# Minibinder design review: an ArnR1-like winged helix-turn-helix protein

The target was an archaeal ArnR1-like winged helix-turn-helix domain-containing protein.

Target sequence: MPNVLRALACHGRLKPTHITYKANVNCSALKACLDFLMERNLIKEQSINKKRQTRKVYSITDLGLTALRNVKKINNALHVFEEPNIPGIELPYENMRTPF

Starting binder sequence: MSDKKIKKLANELLELIISLFGEMEIDDEMSDAMDELFEAANEEEDPKKKMKKPVKKLYKLVKKLVKKTGKEKAKKALKKIEKMMKELGVSPN

Folding the sequences together gives this model.
Amino acid sequence: MPNVLRALACHGRLKPTHITYKANVNCSALKACLDFLMERNLIKEQSINKKRQTRKVYSITDLGLTALRNVKKINNALHVFEEPNIPGIELPYENMRTPF
Amino acid sequence: MSDKKIKKLANELLELIISLFGEMEIDDEMSDAMDELFEAANEEEDPKKKMKKPVKKLYKLVKKLVKKTGKEKAKKALKKIEKMMKELGVSPN
Repeated sequence: MPNVLRALACHGRLKPTHITYKANVNCSALKACLDFLMERNLIKEQSINKKRQTRKVYSITDLGLTALRNVKKINNALHVFEEPNIPGIELPYENMRTPF
Repeated sequence: MSDKKIKKLANELLELIISLFGEMEIDDEMSDAMDELFEAANEEEDPKKKMKKPVKKLYKLVKKLVKKTGKEKAKKALKKIEKMMKELGVSPN
């Protein structure tokens, strides 16, 4: 799920095929993920009509951007050592490819 | 064939086409047809009826890709499309 938010934050408005590709999410799981994010107002769906073709595109909301920043804060907090006697500091790695 | 099984075939076809392109960008015509199939596969009412048009579009596009490239993954995708067309009762024309 954070991978979908990151893809929309990075690339803007995307159609489902591009979300699957950019976020590395299985097609079978994509609908459930989109529904979950829309239910929480983290993304929005827009229907684009072009000569009798209705297509759905998705974009991140301001709340979705806030949620993405909070996930990053939580990940950083989980990688910080509690006991500061540190011979070498291990910086947090980006785990942006890890599915939630 | 049940709606659940045809939806599963649709998802498998979409994954196969995505894997065929790998890191290459999928052109707009192909990706638009794939999006139509994705939406049809997630319809609660009569997904088979809504799949007919995008599956016919994908047949034409993937057939051209097979002729142009000869790739085994494209041939596999074409075979899966032909199976879906049989189950949907549609023809290439």

All structures and binding outcomes here came from computed predictions of the interface, not from measurement.

## Contacts around target Y21 and K15

Variant 1 made the swaps E23→W, E25→T and D28→G in the starting binder, the initial baseline, and gave a predicted loss. At the end of binder helix 1, the backbones of G22 and E23 had hydrogen-bonded to target Y21. Those bonds disappeared, and the tryptophan found no lasting partner. T25 in the loop and G28 in helix 2 only grazed the target, and new hydrogen bonds from binder I26 and D27 to target H18 apparently did not compensate.

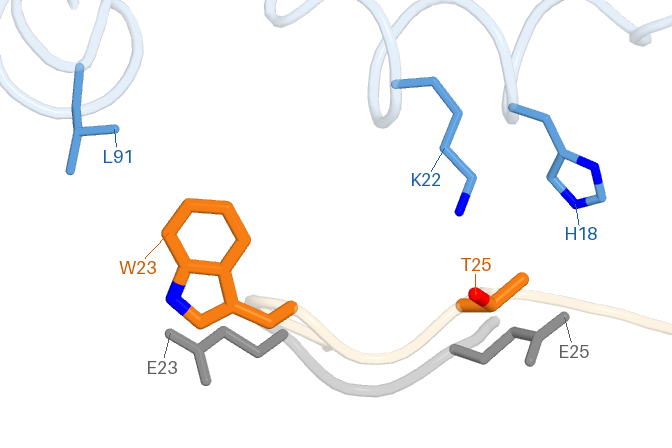
E25→T and E23→W near target H18, K22 and L91, with the old binder laid onto the new pose, old side chains gray, new ones orange and target residues blue. These views use one predicted model apiece and draw its polar contacts as dashes; the discussion ignores those that don't recur across predictions.

Variant 2, with E15→R and E23→I in helix 1, was predicted to diminish binding. Binder E15 had rested against target N26 and C27 and hydrogen-bonded to the C27 backbone. Arginine kept none of this, perhaps because its side chain cannot accept a hydrogen bond as glutamate can. The bonds from binder positions 22 and 23 to target Y21 also went, so either swap could have mattered.

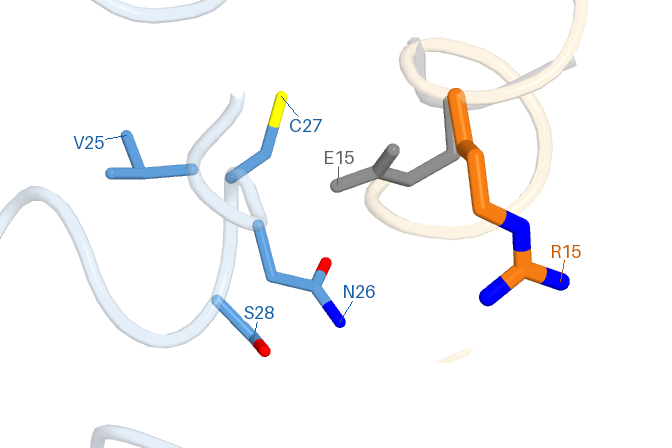
E15→R beside target V25, N26, C27 and S28.

Variant 3 paired E23→I with D32→P and brought a large predicted loss. In helix 2, binder D32 had formed salt bridges with target K15 and R55, whereas the variant could not be placed reliably. Proline removes both the charge and a backbone hydrogen bond donor, so it may have distorted the helix, although it was not tested alone.

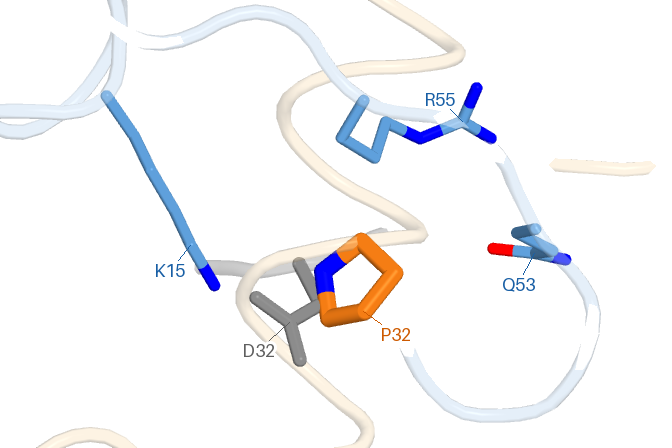
D32→P near target K15, Q53 and R55.

Variant 4 combined I18→K, E23→D and D32→G, which were predicted to be tolerated, leaving the baseline in place. Binder I18 in helix 1 had leaned on target T20. Lysine kept that contact, reached target Y21, and hydrogen-bonded to T20 and the V25 backbone. Meanwhile, binder position 23 lost its bond to Y21 and position 32 its salt bridges, so gains and losses may have cancelled.

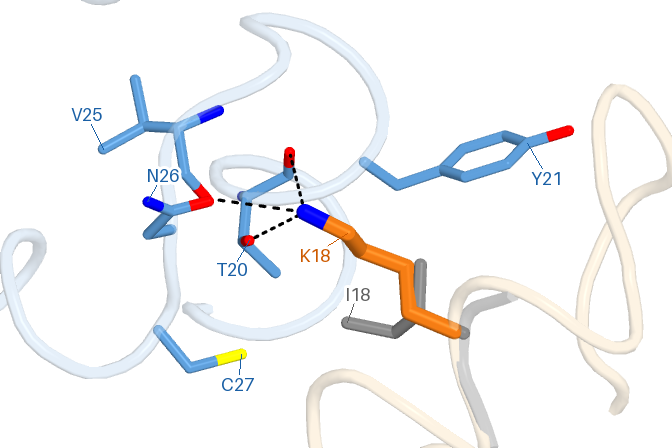
I18→K among target T20, Y21, V25, N26 and C27.

## The helix faces over target T17 and C27

In variant 5, L20→I, S31→D and F38→M were predicted to be severely damaging. No dependable bound arrangement emerged. Binder L20 had made no lasting contact, but in helix 2, S31 had hydrogen-bonded to target K15 and T17, and F38 had nestled against target P16, L30 and K31. A charge at position 31 may have been costly to bury, but the effects could not be separated.

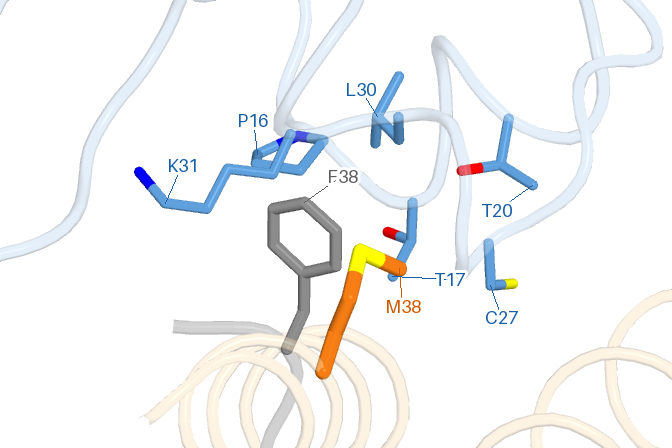
F38→M facing target P16, C27, L30 and K31.

Variant 6, L14→E with S31→T, produced a predicted gain and became the baseline. Like serine, binder T31 hydrogen-bonded to target K15 and lay against T17, where its extra methyl group may have improved the fit. E14 in helix 1 met target C27 more lightly than leucine had. Binder F21 settled against target Y21 as the backbone bonds from G22 and E23 fell away. Neither swap could be credited alone.

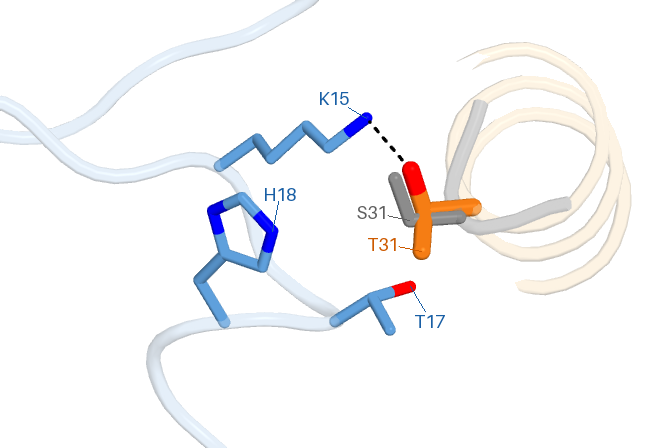
S31→T beside target K15, T17 and H18.

Variant 7 introduced I18→V, E43→A and D46→G, left predicted binding about level, and was not kept. The smaller valine still covered target T20 and Y21, as isoleucine did in the new baseline. Binder loop positions 43 and 46 had no persistent target contact before or after, which probably explained why their charges were dispensable.

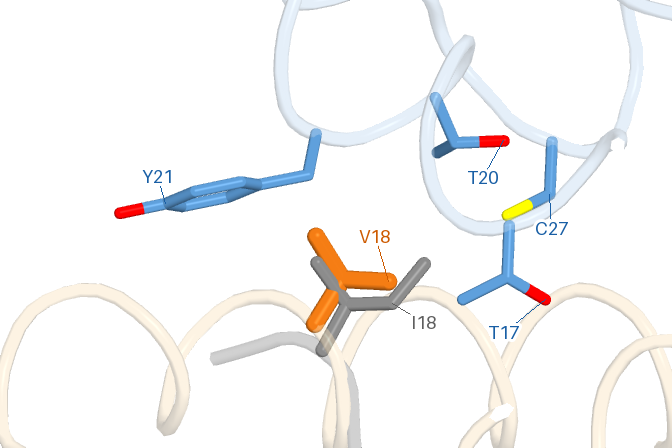
I18→V near target T17, T20, Y21 and C27.

Variant 8 carried E15→N, I17→L and F38→L and was predicted to diminish binding sharply. Binder N15 kept the bond to the target C27 backbone and added one to N26, while position 17 stayed out of contact. L38 only brushed target P16, C27 and L30, and binder E39 lost its bond to the target K56 backbone. Short, branched leucine may have fitted this largely nonpolar patch less well than the ring.

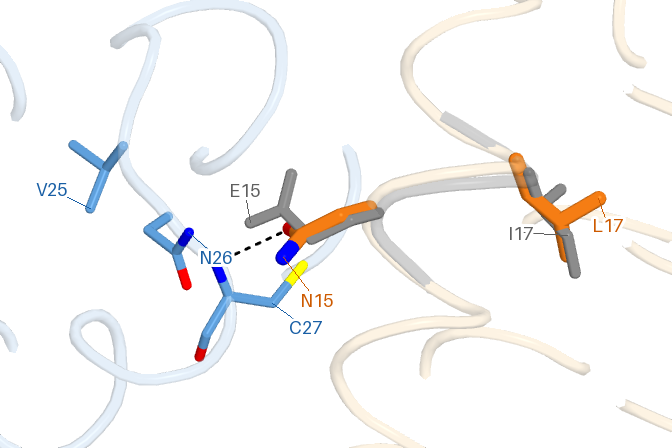
E15→N and I17→L, with target V25, N26 and C27.

## The flanks at target S28 and K50

With N11→T and D28→Y, variant 9 suffered a large predicted loss. Binder N11 in helix 1 had sat against target S28, while D28 had skimmed target K15 and K50. The variant's placement was too uncertain to read contacts from. A β-branched residue in helix 1 and the removal of an acid near the lysines were both plausible causes.

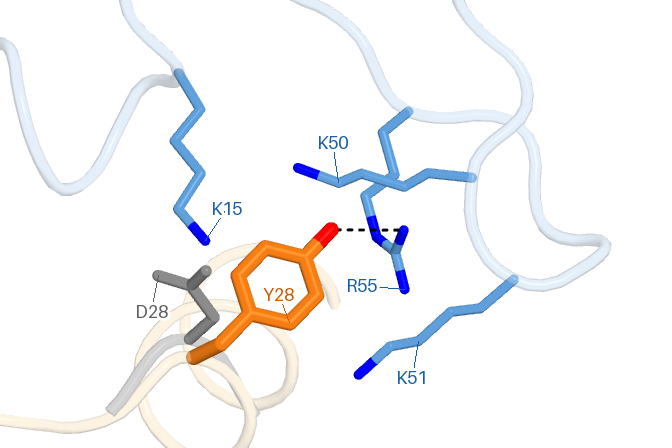
D28→Y near target K15, K50, K51 and R55.

Variant 10's swaps, N11→L, D32→Q and F38→E, were predicted to be highly damaging. No credible complex was obtained. Besides altering the contact with target S28, they neutralized the acid that had paired with target K15, K50 and R55, and put a charge where phenylalanine had met target P16 and L30. Any of these could have contributed.

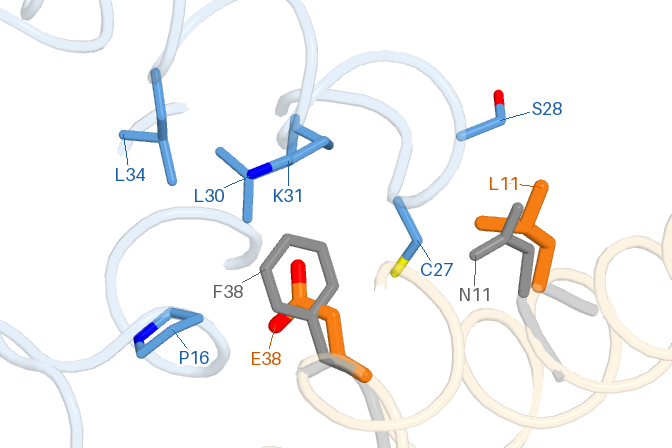
F38→E and N11→L, laid onto the earlier design's pose, with target P16, C27, S28, L30, K31 and L34.

For variant 11, N11→D, D28→S and N42→D led to a steep predicted loss. Binder N11 and N42 had touched target S28 and K31 respectively, and the variant found no trustworthy position. Aspartate is nearly the same shape as asparagine, so the charges may have been unwelcome, even near a lysine. The removal of binder D28 clouded that reading.

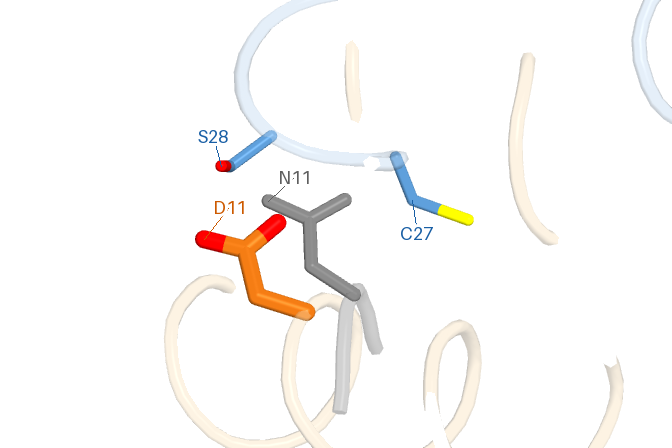
N11→D, laid onto the earlier design's pose, beside target C27 and S28.

## Target N26 and the neighboring nonpolar patch

Variant 12 joined E15→N to I18→V and was predicted to be tolerated, so the baseline stood. Binder N15 retained glutamate's bond to the target C27 backbone and added one to N26. V18 still met target T20 and Y21. This suggested that variant 8's loss owed more to F38→L, or possibly I17→L, than to the asparagine.

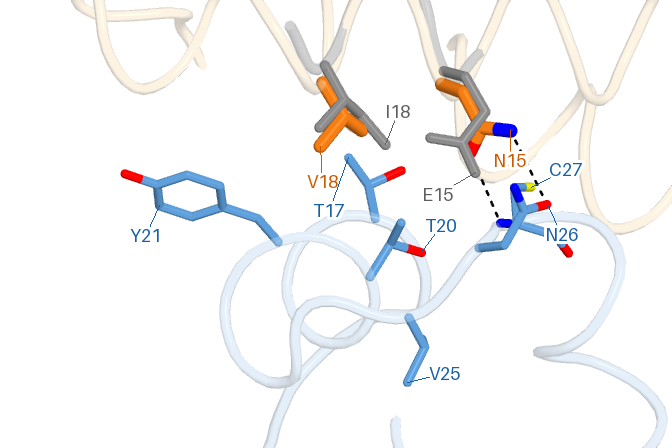
E15→N and I18→V along target T20, Y21, N26 and C27.

Variant 13, comprising E15→N, F21→M and E25→H, was predicted to boost binding, and all three swaps entered the baseline. Binder N15 again hydrogen-bonded to target N26 and C27. M21 in helix 1 lay against target T17 and Y21 as phenylalanine had, H25 stayed clear, and binder E36 gained a salt bridge to target R55. Since N15 had brought no evident gain in variant 12, flexible methionine or the removal of a loop charge may have helped, but the contacts did not settle which.

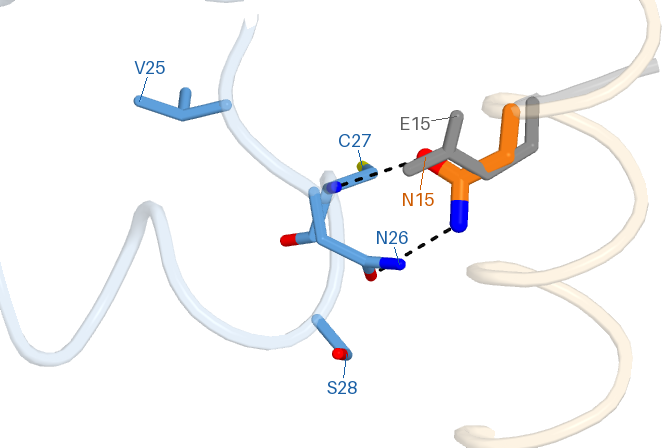
E15→N next to target V25, N26, C27 and S28.

In variant 14, I6→M, E14→L and F38→W were predicted to be advantageous and were carried forward as the baseline. Binder W38 kept phenylalanine's contacts with target P16, L30, K31 and L34 and added a hydrogen bond to the C27 backbone. An indole offers both a broad nonpolar face and an NH donor, which may explain the gain, though the swap was not isolated. The restored L14 touched target C27, as E14 had, and position 6 remained outside the interface.

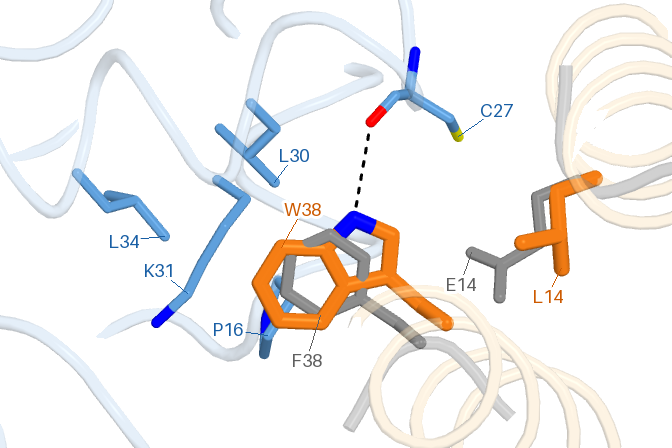
F38→W and E14→L with target P16, C27, L30, K31 and L34.

## Binder helix 2 along target K15, P16 and T17

Variant 15 applied N11→S, D28→L and E29→L, at a large predicted loss. The shorter S11 made only glancing contact with target C27 and S28, and neither leucine engaged the target. Binder T31 lost its hold on target K15 and T17, while binder M30 moved against T17 and H18 and binder D27 paired with target K22. The start of helix 2 appeared to have shifted unfavorably.

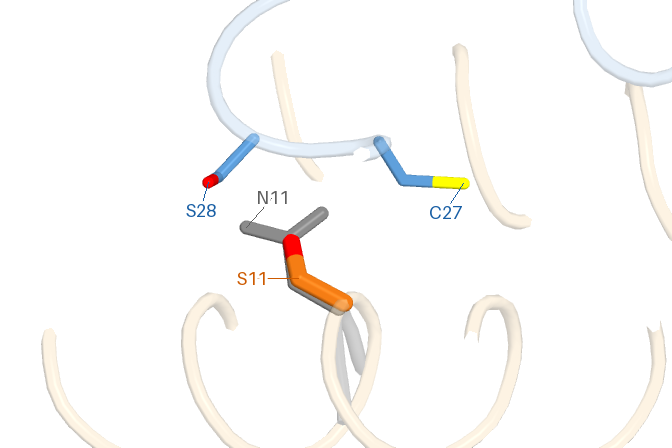
N11→S beside target C27 and S28.

Variant 16, T31→Q with M34→S, was predicted to diminish binding greatly. Binder T31 and M34 had both rested on target T17, with T31 also hydrogen-bonding to it and to K15. The longer glutamine bonded to target H18 instead, and the small serine scarcely reached T17. Binder M21 lost T17 too, so poorer enclosure of that threonine was a likely cause.

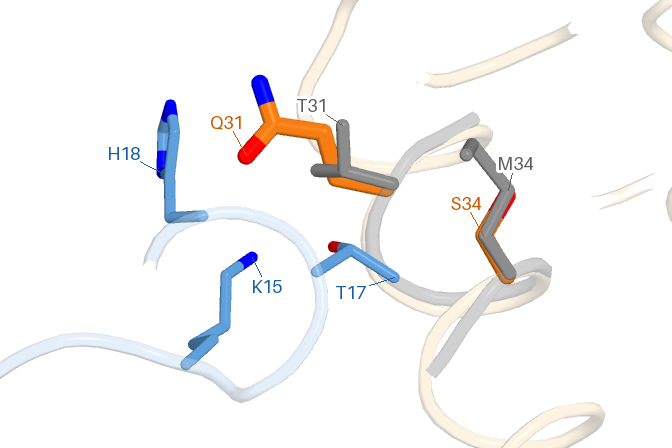
T31→Q and M34→S around target K15, T17 and H18.

Variant 17 made W38→M and K53→S, which were predicted to be tolerated but were not adopted. Binder M38 retained only target P16 from tryptophan's partners, position 53 in helix 3 lost a faint contact with target Q53, and binder D32 came to rest against target K50. The contacts did not explain why so little changed. The result cast suspicion on S31→D in variant 5, although that background differed.

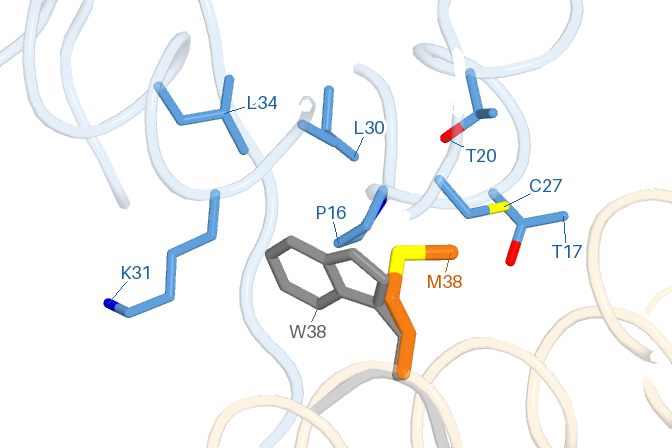
W38→M facing target P16, C27, L30, K31 and L34.

## The whole interface

The best design was variant 14, with a confidently modelled interface and a large predicted gain over the start. It carried I6→M, E15→N, F21→M, E25→H, S31→T and F38→W, with position 14 back at leucine.

Final binder sequence: MSDKKMKKLANELLNLIISLMGEMHIDDEMTDAMDELWEAANEEEDPKKKMKKPVKKLYKLVKKLVKKTGKEKAKKALKKIEKMMKELGVSPN

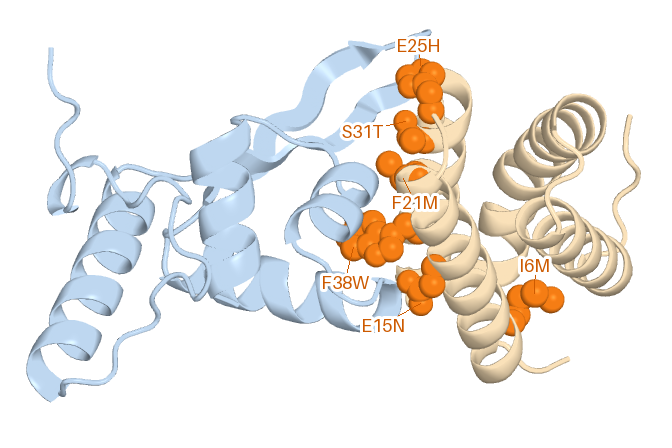
The final complex, with the target pale blue, the binder pale orange and side chains that differ from the start as orange spheres.

On binder helix 1, the predictions favored N11 against target S28 and a hydrogen bond acceptor, asparagine or glutamate, at position 15 for the target C27 backbone. Nonpolar L14, I18 and M21 covered target C27, T20, Y21 and T17, though glutamate at 14 and valine or lysine at 18 were accommodated in combinations.

On helix 2, they favored a small hydroxyl side chain at 31 and methionine at 34 around target T17. Binder D35 hydrogen-bonded to T17 but was never varied, D32 paired with target K15 and K50, and N42 met target K31. Position 38 accepted tryptophan, phenylalanine or methionine against target P16.

The predictions argued against leucine or glutamate at 38, aspartate or glutamine at 31, proline at 32, serine at 34 and arginine at 15. Every variant that replaced binder N11 or D28 also showed a predicted loss. Each of these cautions came from combined swaps, so none was established for a single residue.